Side-chain substitutions in a minibinder against a gene transfer agent family protein

The binder covered a surface formed mainly by two helical stretches of a gene transfer agent family protein from Rhodobacterales, together with the acidic, proline-rich loop that follows the second. Nonpolar side chains lay among charged ones on this surface, and the 91-residue minibinder met them chiefly with its third and fourth helices. All structures and changes in binding described here were computed by a model, and none was measured.

Target sequence: MQPAVVTWPGGVHAMCLPLAQLEGLQKSLDTGPEFLLHRLSRGEWRIGDLLEILRWGLIGGGMPHVEADALIQRISRQHPYASFKAPALEVLAHALYGPADDPVGEDLPVTAPTPDQQKTGDGNSVPSTSSEADAVSVPETSDA

Starting binder sequence: STIYETIMSESFKNGLREVLAENLPDPKSFVFYYRIVVGRAEDSRGKSDELQRVVFEGTIEILILLMSARGVSEEEIKNITDWLRREVDSN

The predicted pose of the binder on its target:
Amino acid sequence: MQPAVVTWPGGVHAMCLPLAQLEGLQKSLDTGPEFLLHRLSRGEWRIGDLLEILRWGLIGGGMPHVEADALIQRISRQHPYASFKAPALEVLAHALYGPADDPVGEDLPVTAPTPDQQKTGDGNSVPSTSSEADAVSVPETSDA
Amino acid sequence: STIYETIMSESFKNGLREVLAENLPDPKSFVFYYRIVVGRAEDSRGKSDELQRVVFEGTIEILILLMSARGVSEEEIKNITDWLRREVDSN
């Protein structure tokens, strides 16, 4: 699973909810993730809903538990709680509907390419090189 | 037809791609919003008309919050959400 890169009041972090973290979130809030998303969409969220989604998202993105807890506690004291709603929605919606691993079933609508920006390695120069000097020399100075 | 059937139609999906592409500055990012709309509609399959409406209105609120947080202008958000409501309500 590829994490979302989430911008939120605590900065920019990789966040995702793989199965273990989704199960932890579900147990912590005693509700399933679909109903949690529904509750958020209706404005019926609880403070813990937003903060736990972000905490488990940080953990799923690789942050150790103690560090994630400390970050959430510090940042939640510095910002209005409603400011966490959009990033929490992003993390949860990414887990349920994620853009990168899910077949959309239809072609992605890419801007029609101008000739364009898909440069792969426009360092066109192949390095020539395999020169090979076989190796040889081993300089052994010794300082040793 | 139900909200589910409307959203899953090819006509709706094509229009959704168009309105997202016309209003969002980064075409790759709109795949996320497209999937939220279609995925939540899929999850509402078989539910009552009233519950499908509740899910749809919640989807609108989710989109407003996510797009606003990413700096999409109020005009562009309104273009998208007005289109969604018109298509669902005029079906």

Each variant was compared with the reference, meaning the best design up to that point, beginning with the starting binder.

Ala69Arg replaced a small residue on binder helix 4 that only grazed target Ala86. Predicted affinity increased, and the variant became the reference. The arginine lay against target Ala86 and Pro87, hydrogen-bonded to the backbone of Thr7 and formed a salt bridge with Glu90. The binder shifted, and its Arg70 gave up a bridge to that same glutamate. The gain probably came from a side chain long enough to reach polar partners unavailable to alanine.

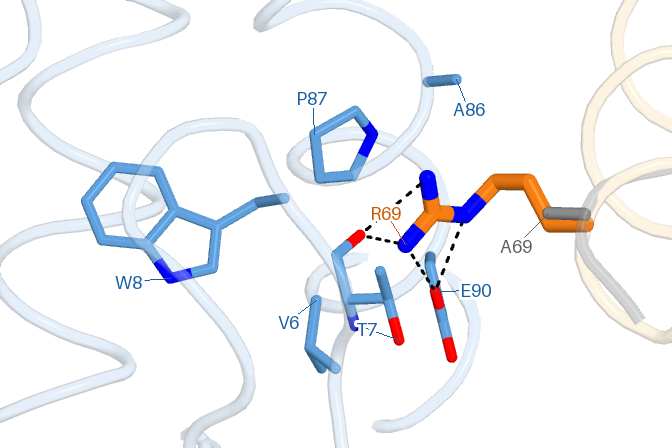
Ala69Arg near target Thr7, Ala86, Pro87 and Glu90, with the old binder laid onto the new pose, the old side chain gray, the new one orange and target residues blue. Dashes in these pictures mark polar contacts in a single prediction; the discussion ignores those that don't recur across predictions.

Arg17Glu reversed a charge on binder helix 2, at a position with no steady target contact in the reference. Predicted affinity was essentially unchanged, and Arg17 stayed. The glutamate found no lasting partner either, which suggested that the sign of the charge mattered little here.

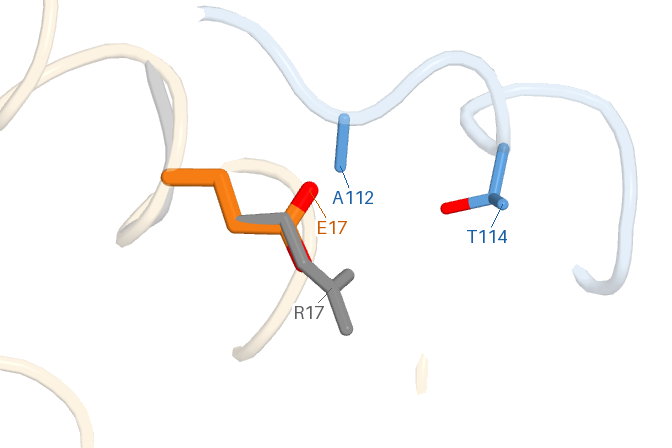
Arg17Glu with target Ala112 and Thr114, the old binder laid onto the new pose.

On binder helix 4, Val54Asp put an acid in place of a valine that rested against target Arg42. The substitution was expected to reduce affinity greatly and was dropped. No reliable bound arrangement emerged, so the new contacts were unknown. Although an aspartate might seem a natural partner for arginine, the valine may have been covering the nonpolar part of that side chain, where a carboxylate would be costly to shield from water.

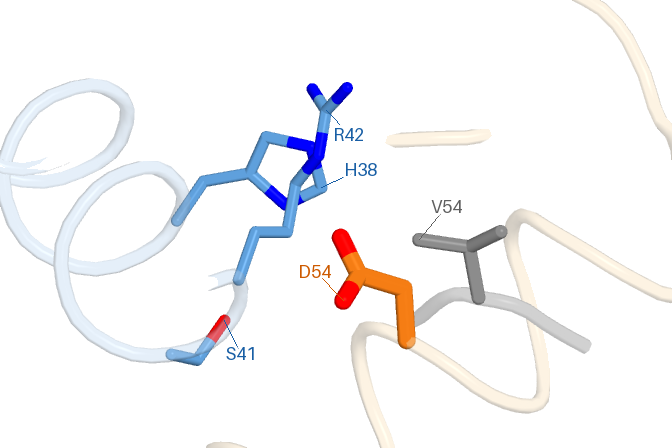
Val54Asp laid onto the reference pose, beside target His38, Ser41 and Arg42.

Ile62Ala shortened a binder helix 4 residue that touched target Leu37, Ser41 and Leu89, spanning both helical stretches. Predicted affinity decreased sharply, so the isoleucine was retained. The variant could not be placed on the target with confidence. A single methyl group probably left too much empty space between the two target leucines.

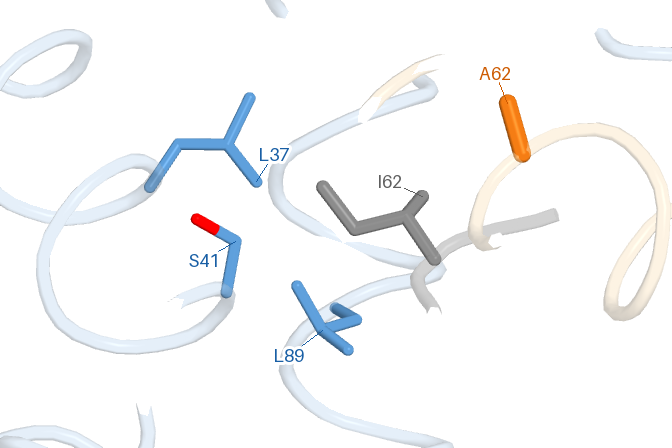
Ile62Ala laid onto the reference pose, with target Leu37, Ser41 and Leu89.

One turn along the same helix, Leu65Thr exchanged a leucine lying against target Lys85 and Leu89 for a smaller, partly polar residue. A large increase in predicted affinity followed, making Ala69Arg+Leu65Thr the reference. The threonine contacted target Ala86 and Leu89, and in the shifted pose binder Arg40 gained a salt bridge with target Glu34. Less bulk here may have let the binder settle more favorably across the whole site.

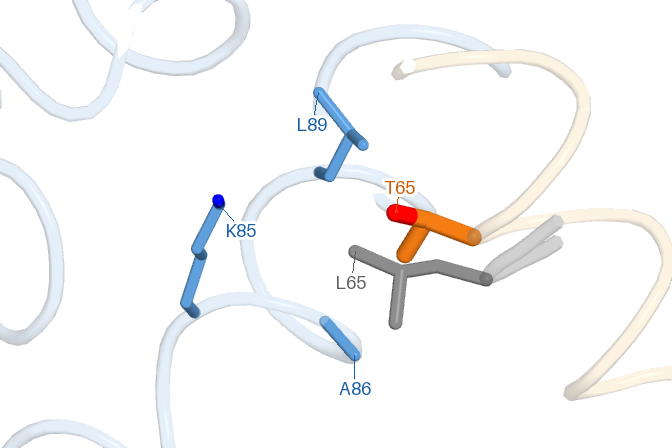
Leu65Thr beside target Lys85, Ala86 and Leu89.

Val54Asp was then tried in this new background, where the binder's valine still leaned on target Arg42. Predicted affinity again decreased steeply, and the reference stood. As before, there was no dependable model of the complex. The repeat suggested that the poor fit of aspartate did not hinge on the residue at binder position 65.

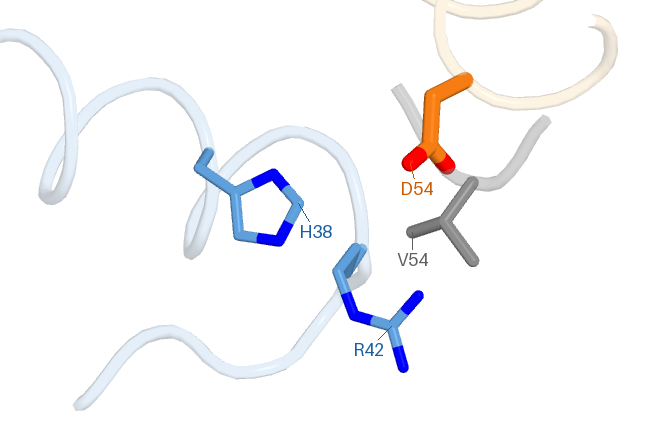
Val54Asp laid onto the reference pose, next to target His38 and Arg42.

Arg17Leu placed a nonpolar side chain on binder helix 2, where the arginine now brushed target Leu108. This variant was expected to have much lower affinity and was set aside. Its position on the target was uncertain, and the arginine's faint contact did not explain so large an effect. Since glutamate had been tolerated earlier, the position may have needed a polar residue more than a positive one.

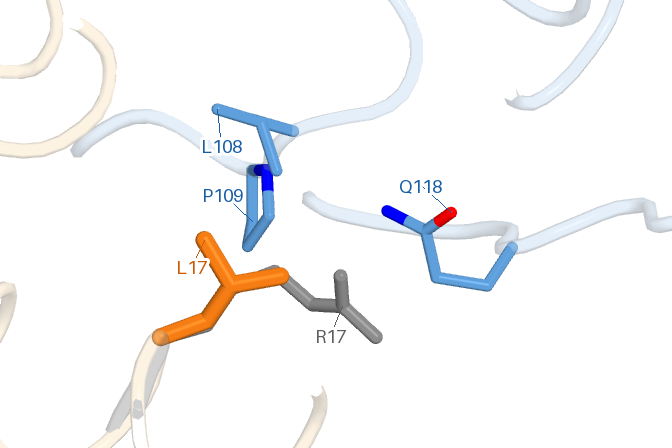
Arg17Leu laid onto the reference pose, with target Leu108, Pro109 and Gln118.

Arg40Met removed the charge from a binder helix 3 residue that formed a salt bridge with target Glu34. Predicted affinity decreased, and the arginine was kept. Methionine settled against target Leu37, His38 and Tyr97, while binder Phe32 and Arg35 rearranged their contacts around the start of the target loop. The added nonpolar contact apparently did not make up for the loss of arginine's polar head and the accompanying shift.

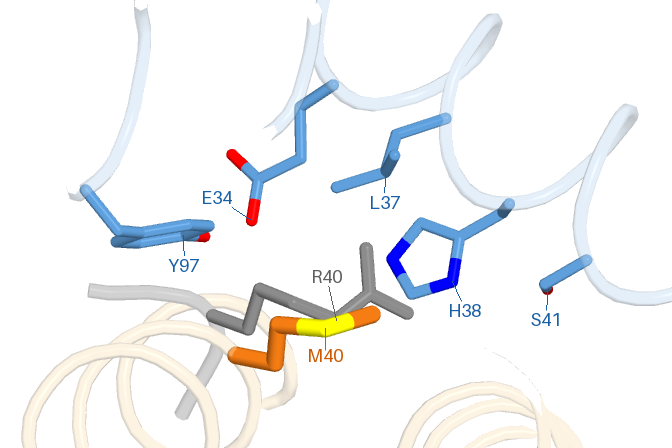
Arg40Met among target Glu34, Leu37, His38, Ser41 and Tyr97.

Lys28Asn altered a binder helix 3 residue that lightly touched Ala100, Asp101 and Asp102 in the target loop. There was no appreciable change in predicted affinity, and the substitution was not carried forward. The backbone of Asn28 hydrogen-bonded to that of target Asp102, while binder Arg40 lost its bridge to target Glu34. These changes may have offset each other, and a bond between backbones need not depend on a particular side chain.

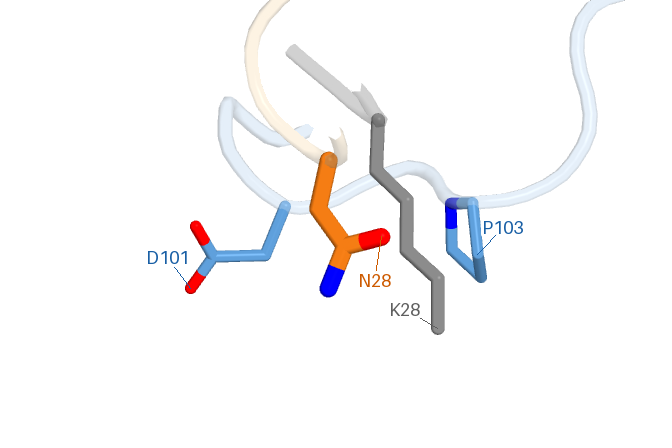
Lys28Asn near target Asp101 and Pro103.

Leu66Ile moved the branch point of a binder helix 4 side chain that sat against target Leu89 and Glu90. It was expected to reduce affinity substantially, and Leu66 remained. The isoleucine only skimmed target Leu89, Glu90 and Ala93. As the binder moved, its Arg70 paired with target Glu90, but its Phe32 lost contact with target Tyr97 and its Arg40 lost the bridge to target Glu34. The two residues are alike in size and hydrophobicity, so shape was the likely cause, as isoleucine branches closer to the backbone.

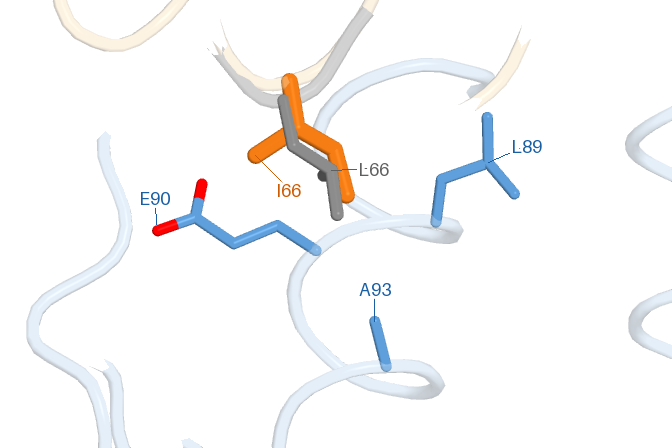
Leu66Ile with target Leu89, Glu90 and Ala93.

Asp43Tyr introduced an aromatic ring on binder helix 3, where the aspartate had touched target Glu34, another acid. The substitution was expected to enhance affinity greatly, and Ala69Arg+Leu65Thr+Asp43Tyr became the reference. Tyrosine rested against target Glu34 and His38. In the adjusted pose, binder Arg40 added a hydrogen bond to the backbone of target Glu34 and a contact with target Leu37. Relief of charge repulsion and the broad surface of the ring could both have contributed.

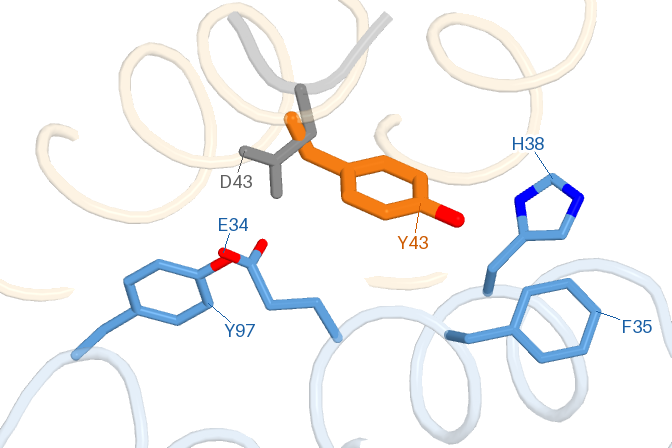
Asp43Tyr beside target Glu34, Phe35, His38 and Tyr97.

Arg35Leu changed a binder helix 3 residue that lay against target Tyr97, hydrogen-bonded to its backbone and formed a salt bridge with target Asp102. The decrease in predicted affinity was large, and the variant was discarded. Leucine kept only a glancing contact with Tyr97. The position seemed to call for arginine's reach and its charged, hydrogen-bonding tip, both of which leucine lacks.

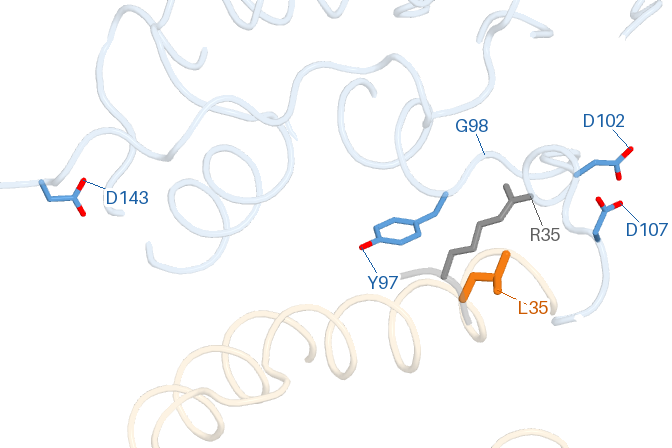
Arg35Leu with target Tyr97, Gly98, Asp102 and Asp107.

Glu10Leu replaced an acid on binder helix 2 that had no persistent partner on the target. Predicted affinity decreased, so the glutamate stayed. The leucine just reached target Pro109, and the pose moved so that binder Val31 and Tyr34 met target Val104 and Leu108, respectively, while binder Ile62 lost target Leu89. Contact gained along the loop may have been a poor trade for packing against the helices, though it was unclear why the substitution caused this shift.

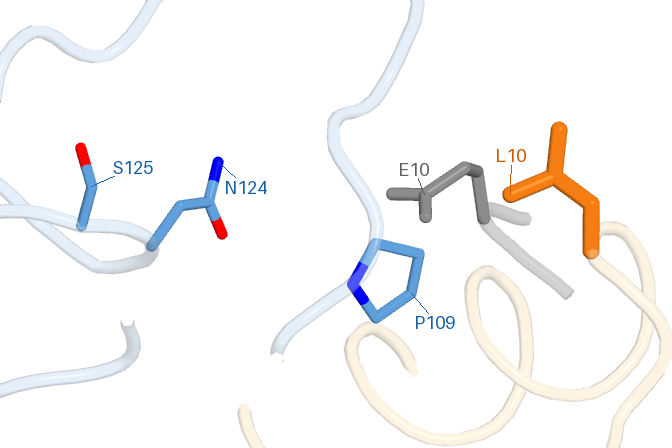
Glu10Leu with target Pro109, Asn124 and Ser125.

Arg70His altered a binder helix 4 residue that contacted target Ala100 and formed a salt bridge with target Asp101. The change was expected to reduce affinity and was not adopted. Histidine hydrogen-bonded to target Glu90 instead, and the binder shifted. Because Glu90 was also the partner of binder Arg69, the new bond may have disturbed an arrangement that was already favorable.

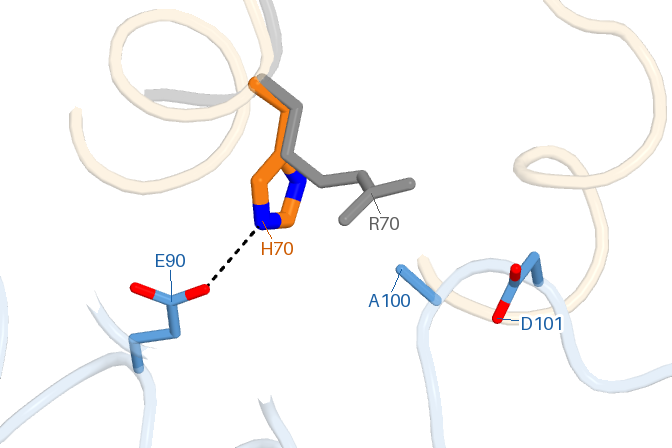
Arg70His near target Glu90, Ala100 and Asp101.

Arg70Gln put a neutral amide in place of the same arginine, with its contacts to target Ala100 and Asp101. Predicted affinity held about level, and the reference was unchanged. Glutamine made no steady target contact, while binder Phe32 moved from target Ala100 to His94 and binder Arg35 switched its hydrogen bond from the backbone of target Tyr97 to that of Gly98. The bridge to Asp101 thus appeared dispensable, and its loss alone was unlikely to explain the histidine result.

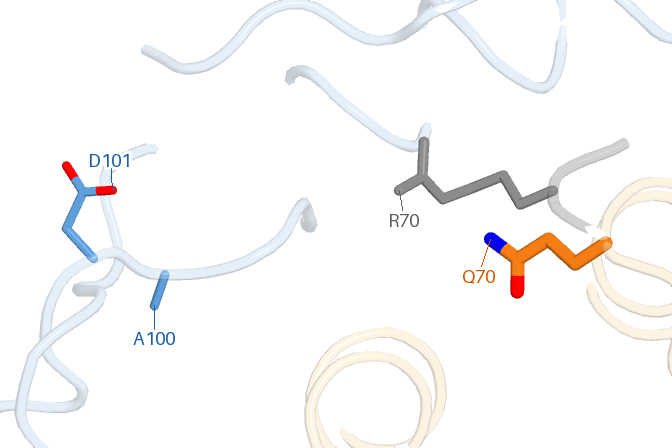
Arg70Gln near target Ala100 and Asp101.

Tyr43Gln exchanged the binder helix 3 ring that lay against target Glu34 and His38 for a flexible, uncharged side chain. Predicted affinity decreased by a wide margin, and the tyrosine was retained. Glutamine touched Glu34 but not His38. Binder Arg40 also lost its hydrogen bond to the Glu34 backbone, and binder Lys28 its contact with target Asp101. Since glutamine also avoids the repulsion seen with aspartate, the ring itself probably supplied much of tyrosine's advantage.

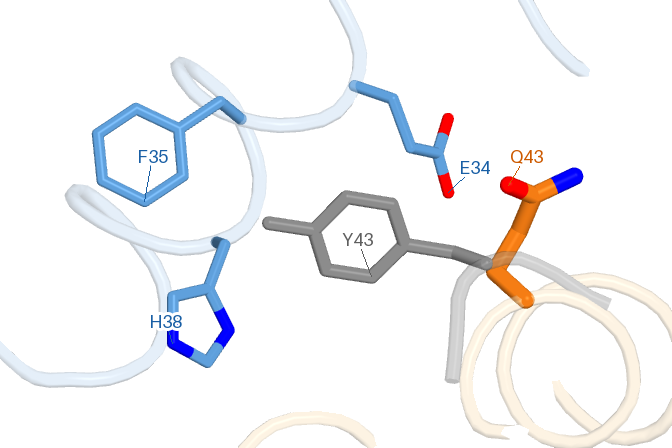
Tyr43Gln beside target Glu34, Phe35 and His38.

The best design overall was Ala69Arg+Leu65Thr+Asp43Tyr, which had a confidently modelled interface and much higher predicted affinity than the starting binder.

Final binder sequence: STIYETIMSESFKNGLREVLAENLPDPKSFVFYYRIVVGRAEYSRGKSDELQRVVFEGTIEILITLMSRRGVSEEEIKNITDWLRREVDSN

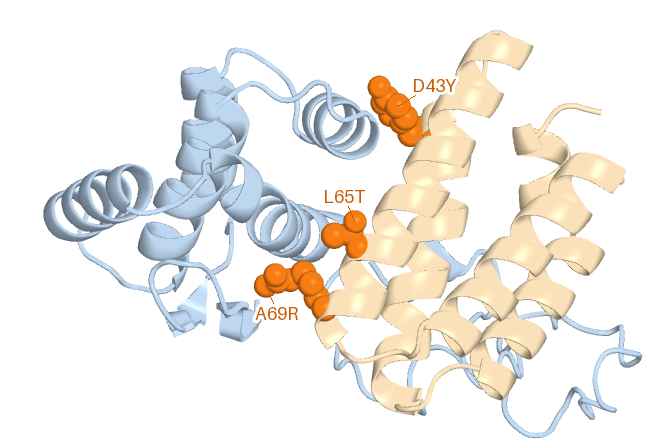
The final complex, with the target pale blue, the binder pale orange and the side chains from Ala69Arg+Leu65Thr+Asp43Tyr as orange spheres.

On binder helix 4, the predictions favored closely fitted side chains against the target's helices: valine at 54 against Arg42, a bulky nonpolar residue such as isoleucine at 62 between Leu37 and Leu89, a compact threonine at 65 by Ala86, and leucine at 66 against Leu89 and Glu90. On binder helix 3, they favored an aromatic ring at 43, over target Glu34 and His38. Arginines at binder positions 35, 40 and 69 each paired with a target acid (Asp102, Glu34 and Glu90, respectively) while also hydrogen-bonding to the target backbone. Binder Phe32 and Ile36 covered target Tyr97 but were never varied.

The predictions argued against aspartate at binder positions 43 and 54, glutamine at 43, alanine at 62, isoleucine at 66, and nonpolar replacements for Arg35 or Arg40. They also disfavored histidine at 70 and leucine at the peripheral positions 10 and 17, whereas glutamate at 17, asparagine at 28 and glutamine at 70 were tolerated without a predicted gain.